Researcher: The site on the putative DNA replication protein DnaD mixes oily side chains with lysine and arginine, so a binder has to cover nonpolar surface without stranding charged groups. Our nanobody is numbered sequentially along its chain, as is the target.

Target: MTEGKVNRSMSVIKNLIEQLNDSEEAIGFPKSLLKNYIKIGIKPNEWSLYCLIETLQKEGKEVPHQSELAEMLDMSTRNVQVMIADLKNKGLLETKVIKRENRTIYNFKPMIDMANRYEQLTS

Starting nanobody: QVQLQESGGGLVQAGGSLRLSCAASGRSPIILAVGWFRQAPGKEREFVATVNTLGGHTVYADFVKGRFTLSRDNAKNMVYLQMNSLKPEDTAVYYCGAGEKLDNVADPEGYDYWGQGTQVTVSS

Folding the sequences together gives this model.
């Protein structure tokens, strides 16, 4: 036990690390998004959040609560909340809360679509 | 450089409607956001609504949601703000802003170009 106590946040993080470490394949991201995310309003820290959440979802894993995401990214919970709100307010992210399962589904299709359209305008 | 011109303001009685227009002209750059802001005397400039030009996603301030509708006509480079059920507290100068990035869309600093504004006055 870390610091002499069982820490629920540490247990959740350890389980997520084990889930990711079981995957030997790289997770691919759309090239248009990688090339253009700054231009369409995604900040570097928000890109890191996207990479983590989308990797978990593509692997069929449950996305952890915002406080655990924050610990994985070495950020405050408030910063993660601000980043999620920023992406949603820009139309780059949609979320759906599933109250029965106490979890959130993150839909990143809007930012991918916008990156594709931006690339078409600039190529 | 982008030039913006607002129109459609005026005097209207409470409960009435107005449609504001923002016409964009000029050559590049690529504009990703067009937003409406307002400023009443003695108050801070307030976010009203914005639209994403690539996908049409709209965002409204909480205080105007349900009464105002933002729409656009890409062929004419026009953005419209349909304002219904107007209240005296909606009295302000309304500004159209255009931004090259989708950053801080509810913040005036997120916009690079501005129109001169159009006065909306709602009498009781």
């Amino acid at each position: 036990m870390t610091e002499g106590k069982v820490n629920r946040s540490m247990s959740v993080i350890k389980n997520l690390i084990e889930q990711l470490n079981d995957s030997e394949e790289a997770i691919g991201f759309p090239k248009s998004l990688l090339k253009n995310y700054i231009k369409i309003g995604i900040k570097p820290n928000e890109w890191s959040l996207y990479c983590l959440i989308e990797t978990l979802q593509k692997e069929g894993k449950e996305v952890p609560h915002q406080s655990e995401l924050a610990e994985m990214l070495d950020m405050s919970t408030r910063n993660v909340q601000v980043m999620i709100a920023d992406l949603k307010n820009k139309g780059l992210l949609e979320t759906k809360v599933i109250k029965r399962e106490n979890r959130t589904i993150y839909n990143f299709k809007p930012m991918i679509d916008m990156a594709n359209r931006y690339e078409q305008l600039t190529s | 450089q982008v030039q913006l011109q607002e129109s459609g303001g005026g005097l209207v009685q409470a409960g009435g409607s107005l449609r504001l227009s923002c016409a964009a002209s000029g050559r590049s750059p690529i504009i990703l956001a067009v937003g409406w802001f307002r400023q009443a005397p003695g108050k801070e400039r307030e976010f009203v609504a914005t639209v994403n030009t690539l996908g049409g996603h709209t965002v409204y301030a909480d205080f105007v949601k349900g009464r105002f509708t933002l729409s656009r006509d890409n062929a004419k480079n026009m953005v419209y703000l349909q304002m219904n059920s107007l209240k005296p507290e909606d009295t302000a100068v309304y500004y159209c802003g255009a931004g090259e990035k989708l950053d801080n869309v509810a913040d005036p600093e997120g916009y690079d170009y501005w129109g001169q504004g159009t006065q909306v006055t709602v009498s009781s």

Modeller: The structures and outcomes here are computed, not measured. Each mutant is compared with the parent, the best design so far.

Researcher: In CDR2, Asn52 rests against the target's Met114. What does Asn52Leu do?

Modeller: It is predicted to bind worse. No reliable pose emerges, so the cause is unclear, although a nonpolar residue might seem a natural partner for methionine.

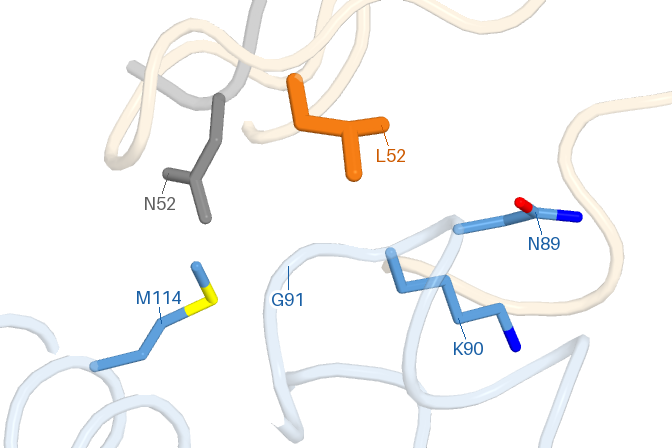
Asn52Leu near target Gly91 and Met114, with the old side chain gray, the new one orange and target residues blue. Dashes in these pictures mark polar contacts in a single prediction; the text counts only contacts that most of the models share.

Researcher: What about Ile30Thr, in CDR1, where isoleucine meets target Leu121?

Modeller: The predicted effect is negative, and the binder's placement becomes uncertain. Threonine is smaller and more polar, so it may cover that leucine poorly.

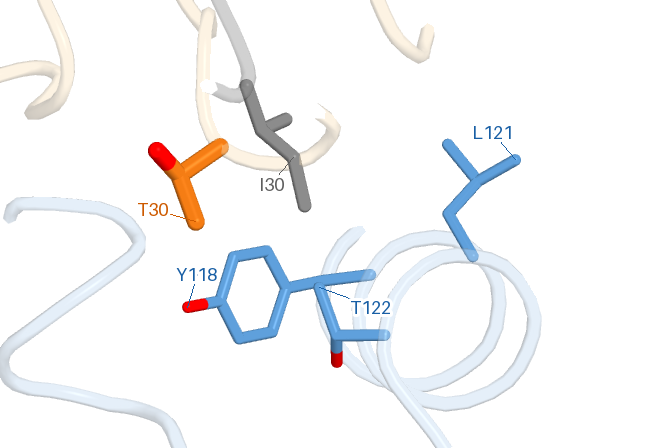
Ile30Thr with target Tyr118, Leu121 and Thr122.

Researcher: Leu32, also in CDR1, lies against target Tyr118. And Leu32Phe?

Modeller: That is predicted to destabilize the complex. There is no dependable pose to inspect, but the ring may not fit where leucine does.

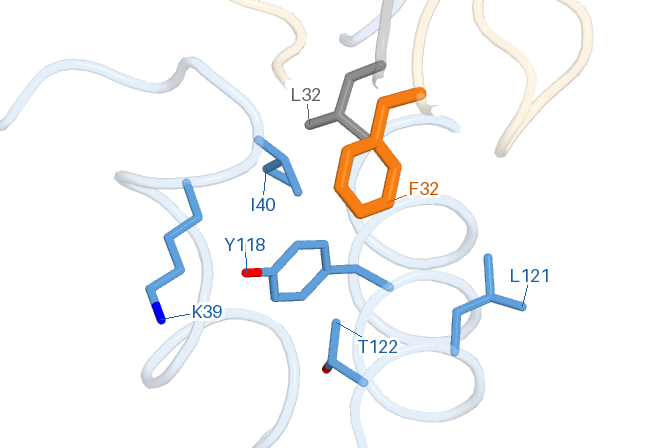
Leu32Phe with target Lys39, Ile40 and Tyr118.

Researcher: In CDR3, Leu102 touches target Ile40. How does Leu102Phe fare?

Modeller: It is predicted to be neutral, so the parent stays. The ring leans on target Lys90 instead, apparently trading one contact for another.

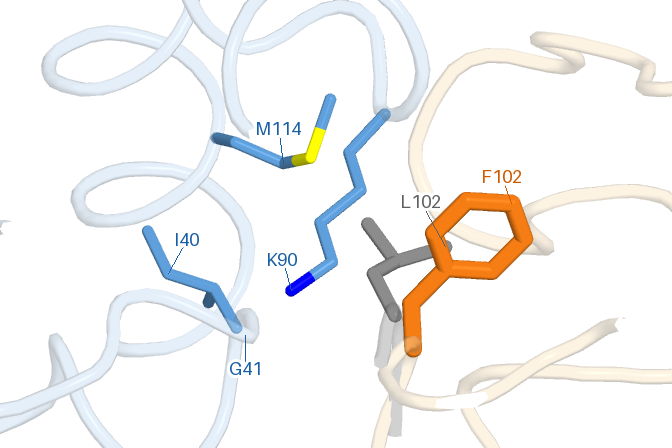
Leu102Phe with target Ile40, Lys90 and Met114.

Researcher: And Leu102Trp, replacing that same leucine beside Ile40?

Modeller: This mutant is predicted to bind far more tightly and becomes the parent. Trp102 packs against target Ile40 and Met114 and hydrogen-bonds to the Lys90 backbone, while its own backbone pairs with those of target Lys39 and Gly41. Binder Lys101 and Asp103 also gain contact with Lys39 and Gly41, respectively. The indole probably succeeds by combining a broad face with an NH donor that phenylalanine lacks.

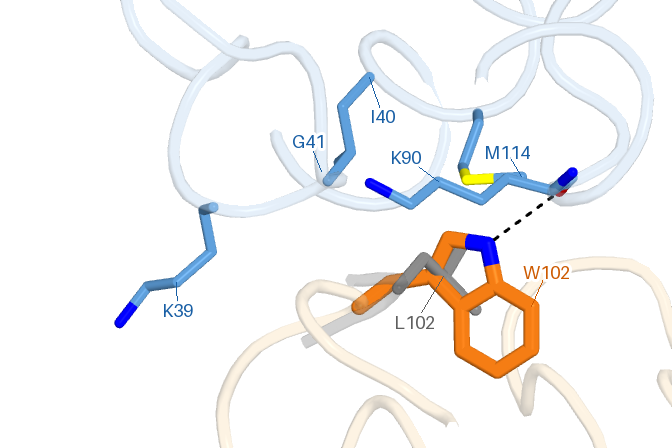
Leu102Trp with target Lys39, Ile40, Gly41, Lys90 and Met114.

Researcher: Nearby, Asn104 only grazes target Lys43 and Lys90. What of Asn104Glu?

Modeller: Little change is predicted, and asparagine stays. Glu104 forms a salt bridge with Lys43, but binder Asp103 loses its bridges to both lysines and its Gly41 contact, gaining a backbone hydrogen bond with Lys90. The gains and losses seem to cancel.

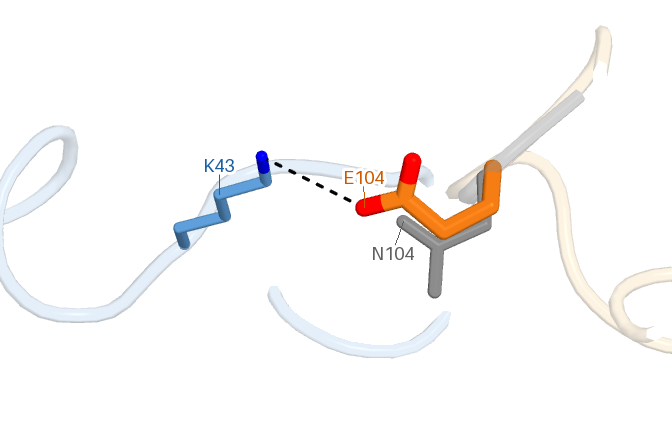
Asn104Glu with target Lys43.

Researcher: Gly55 in CDR2 just brushes target Arg117. How about Gly55Thr?

Modeller: It is predicted to be beneficial and is carried forward. Thr55 settles against target Met114, probably adding packing that glycine, without a side chain, cannot supply.

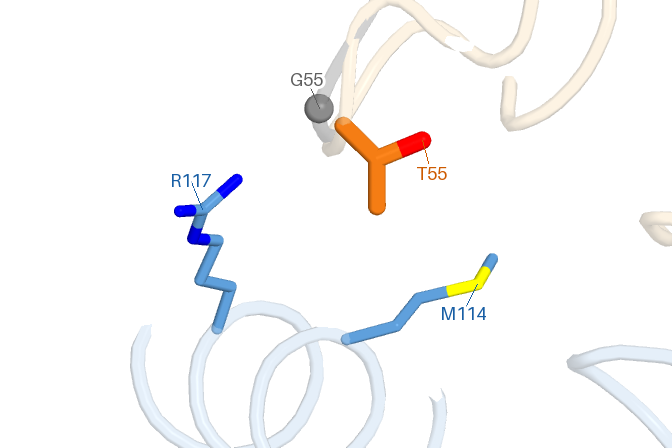
Gly55Thr with target Met114 and Arg117.

Researcher: Leu54 contacts target Met114, Arg117 and Tyr118, with a backbone hydrogen bond to Arg117. What happens with Leu54Phe?

Modeller: It is predicted to bind much more weakly. Phe54 keeps Arg117 and Tyr118 and reaches target Leu121, but both it and binder Thr55 lose Met114. Binder Asp103 also loses its bridge to target Lys43. Although binder Leu32 picks up target Ile40 and Met114, I infer that the ring unseats CDR2 from the methionine.

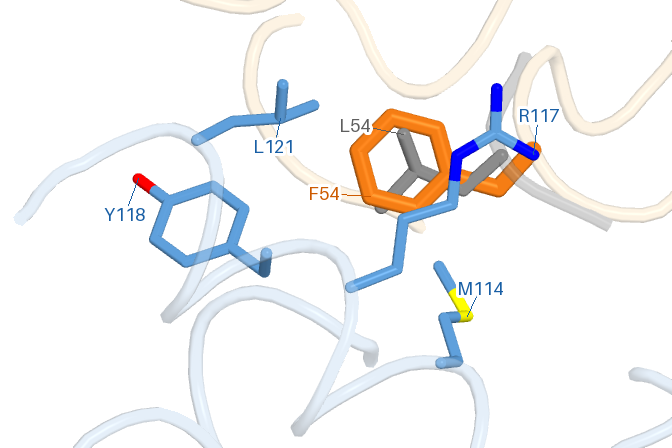
Leu54Phe with target Met114, Arg117, Tyr118 and Leu121.

Researcher: Ala106 in CDR3 has no consistent contact with the target. Does Ala106Met matter?

Modeller: The predicted effect is negligible, so alanine remains. Methionine only skims target Asn89, probably burying too little surface to count.

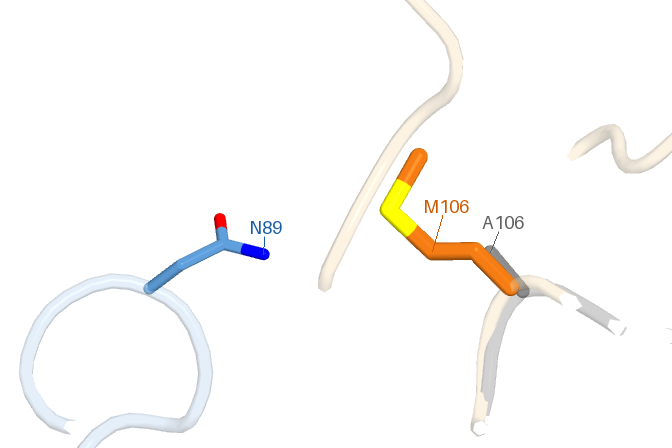
Ala106Met with target Asn89.

Researcher: What about Leu54Ile, at the leucine that meets target Met114, Arg117 and Tyr118?

Modeller: It is predicted to bind about as well as the parent, which is retained. Ile54 preserves those contacts and the hydrogen bond, and adds target Leu121. Both substitutions reach Leu121, so keeping Met114 may be what separates isoleucine from phenylalanine.

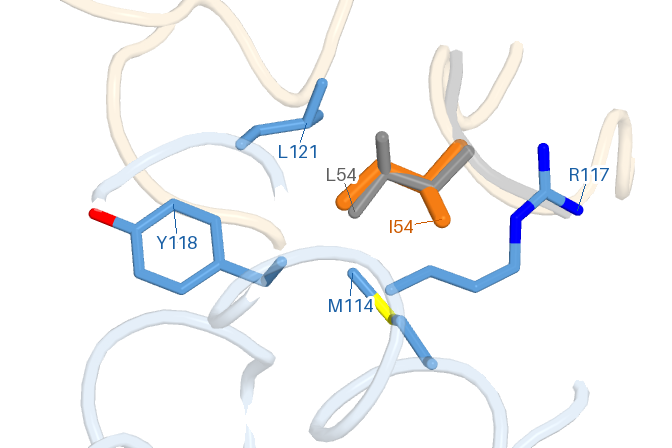
Leu54Ile with target Met114, Arg117, Tyr118 and Leu121.

Researcher: His57 in CDR2 lies on target Lys90 and Gly91 and hydrogen-bonds to the backbone at Asn89 and Gly91. And His57Leu?

Modeller: The mutation is predicted to be deleterious. Leucine hardly reaches these residues, and its side chain cannot hydrogen-bond, which likely explains the decline. Binder Leu32 gains target Ile40, but Leu54 loses its packing against target Arg117, and Trp102 its backbone bond to target Gly41.

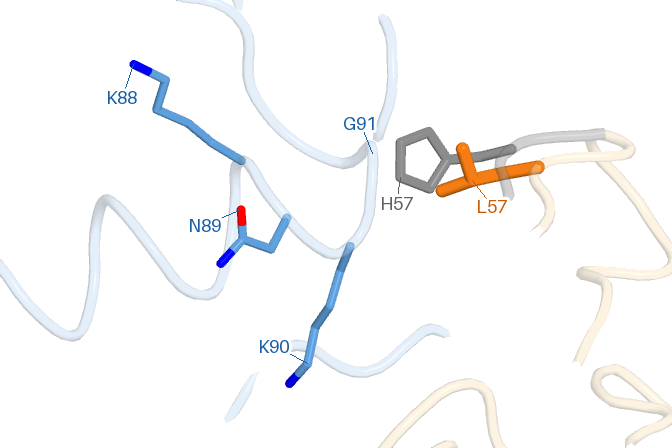
His57Leu with target Asn89, Lys90 and Gly91.

Researcher: What does His57Asn do at that same stretch of target backbone?

Modeller: It is predicted to bind far worse. Asn57 hydrogen-bonds to the backbone of target Lys90 but reproduces neither histidine's bonds nor its packing. Polarity alone seems insufficient; the ring's reach and shape probably matter.

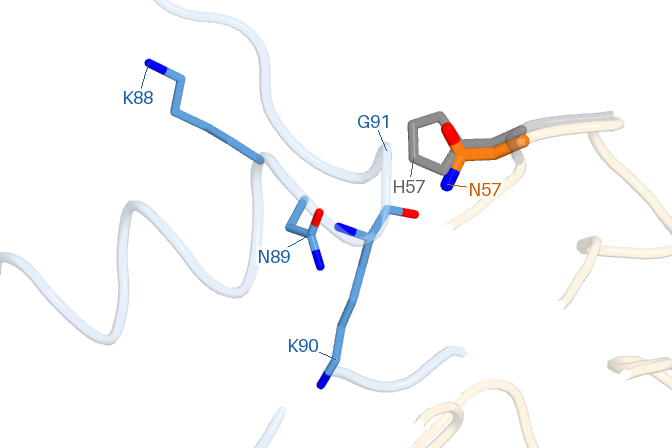
His57Asn with target Asn89, Lys90 and Gly91.

Researcher: In the current parent, Leu32 touches target Lys39 and Tyr118. How does Leu32Ile compare?

Modeller: This mutant is predicted to bind more weakly. Isoleucine has the same partners, so the contacts do not explain the difference.

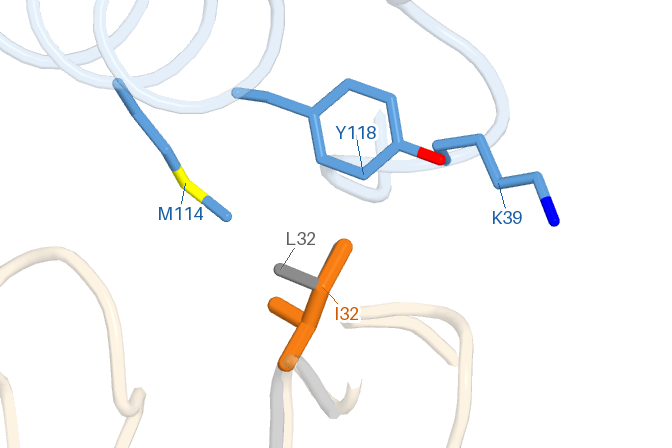
Leu32Ile with target Lys39, Met114 and Tyr118.

Researcher: And Leu32Tyr, against the same Lys39 and Tyr118?

Modeller: The predicted effect is strongly negative, with no trustworthy pose. Taken with phenylalanine and isoleucine, this suggests a space suited to leucine's particular shape.

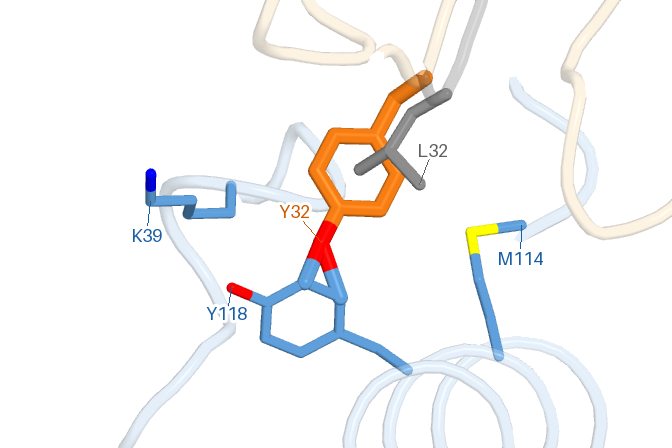
Leu32Tyr with target Lys39, Met114 and Tyr118.

Researcher: Val105 in CDR3 makes no lasting contact with the target. What about Val105Ile?

Modeller: It is predicted to stabilize the complex and gives a new parent. Ile105 only lightly touches target Lys90, which hardly accounts for the gain. An effect on the loop's shape is possible.

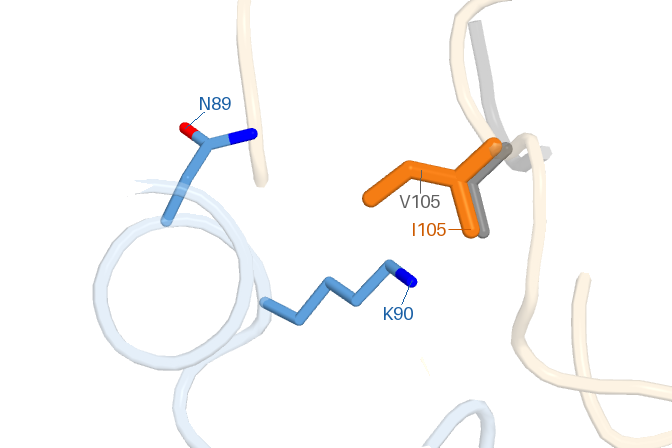
Val105Ile with target Asn89 and Lys90.

Researcher: With Ile105 present, Leu54 still contacts target Met114, Arg117 and Tyr118. What does Leu54Phe do here?

Modeller: It is predicted to bind worse, though by less than before. Phe54 again reaches target Leu121 while it and binder Thr55 lose Met114, which binder Leu32 picks up. The repetition supports the idea that CDR2 needs to stay against that methionine.

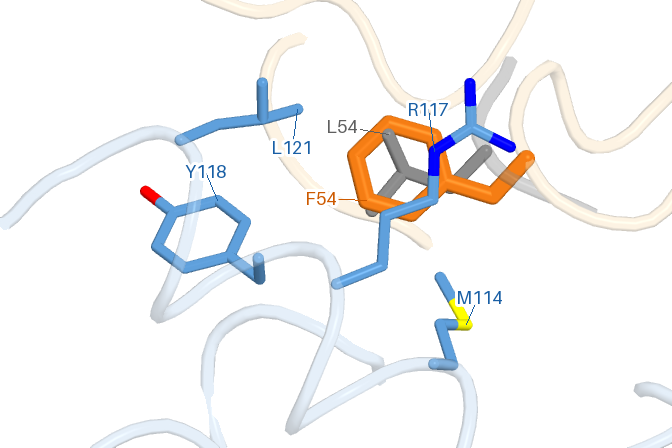
Leu54Phe in the Ile105 parent, with target Met114, Arg117, Tyr118 and Leu121.

Researcher: Which design comes out best overall?

Modeller: Gly55Thr/Leu102Trp/Val105Ile is predicted to bind far better than the starting nanobody, with a confidently modelled interface. Leu102Trp provides the largest predicted step.

Final nanobody: QVQLQESGGGLVQAGGSLRLSCAASGRSPIILAVGWFRQAPGKEREFVATVNTLTGHTVYADFVKGRFTLSRDNAKNMVYLQMNSLKPEDTAVYYCGAGEKWDNIADPEGYDYWGQGTQVTVSS

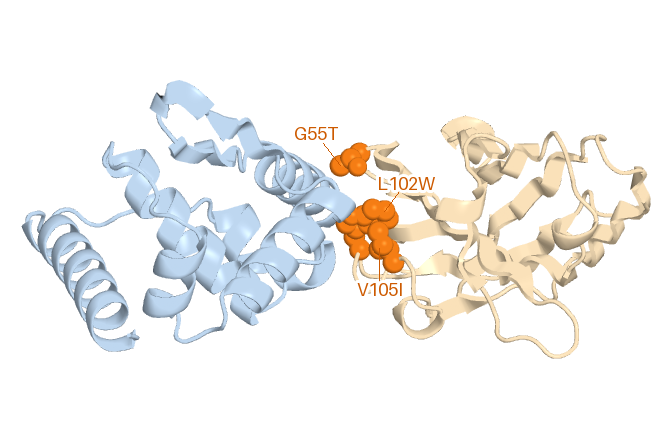
The final complex, with the target pale blue, the binder pale orange and the changed side chains as orange spheres.

Researcher: So what does this target want from a binder?

Modeller: The predictions favor tryptophan at binder position 102, packing against target Ile40, Leu92 and Met114 and hydrogen-bonding to the target backbone. They favor aliphatic cover for the helix bearing target Met114, Tyr118 and Leu121: isoleucine at 30, leucine at 32, and leucine or isoleucine at 54, with binder Asn52 and Thr55 also against Met114. Binder His57 suits the backbone around target Gly91, Asp103 pairs with target Lys43 and Lys90, and isoleucine is preferred at 105 for unclear reasons.

They disfavor aromatic rings at binder positions 32 and 54, isoleucine at 32, threonine at 30, leucine at 52, and leucine or asparagine at 57. An extra acid at 104 or a longer side chain at 106 brings no predicted gain.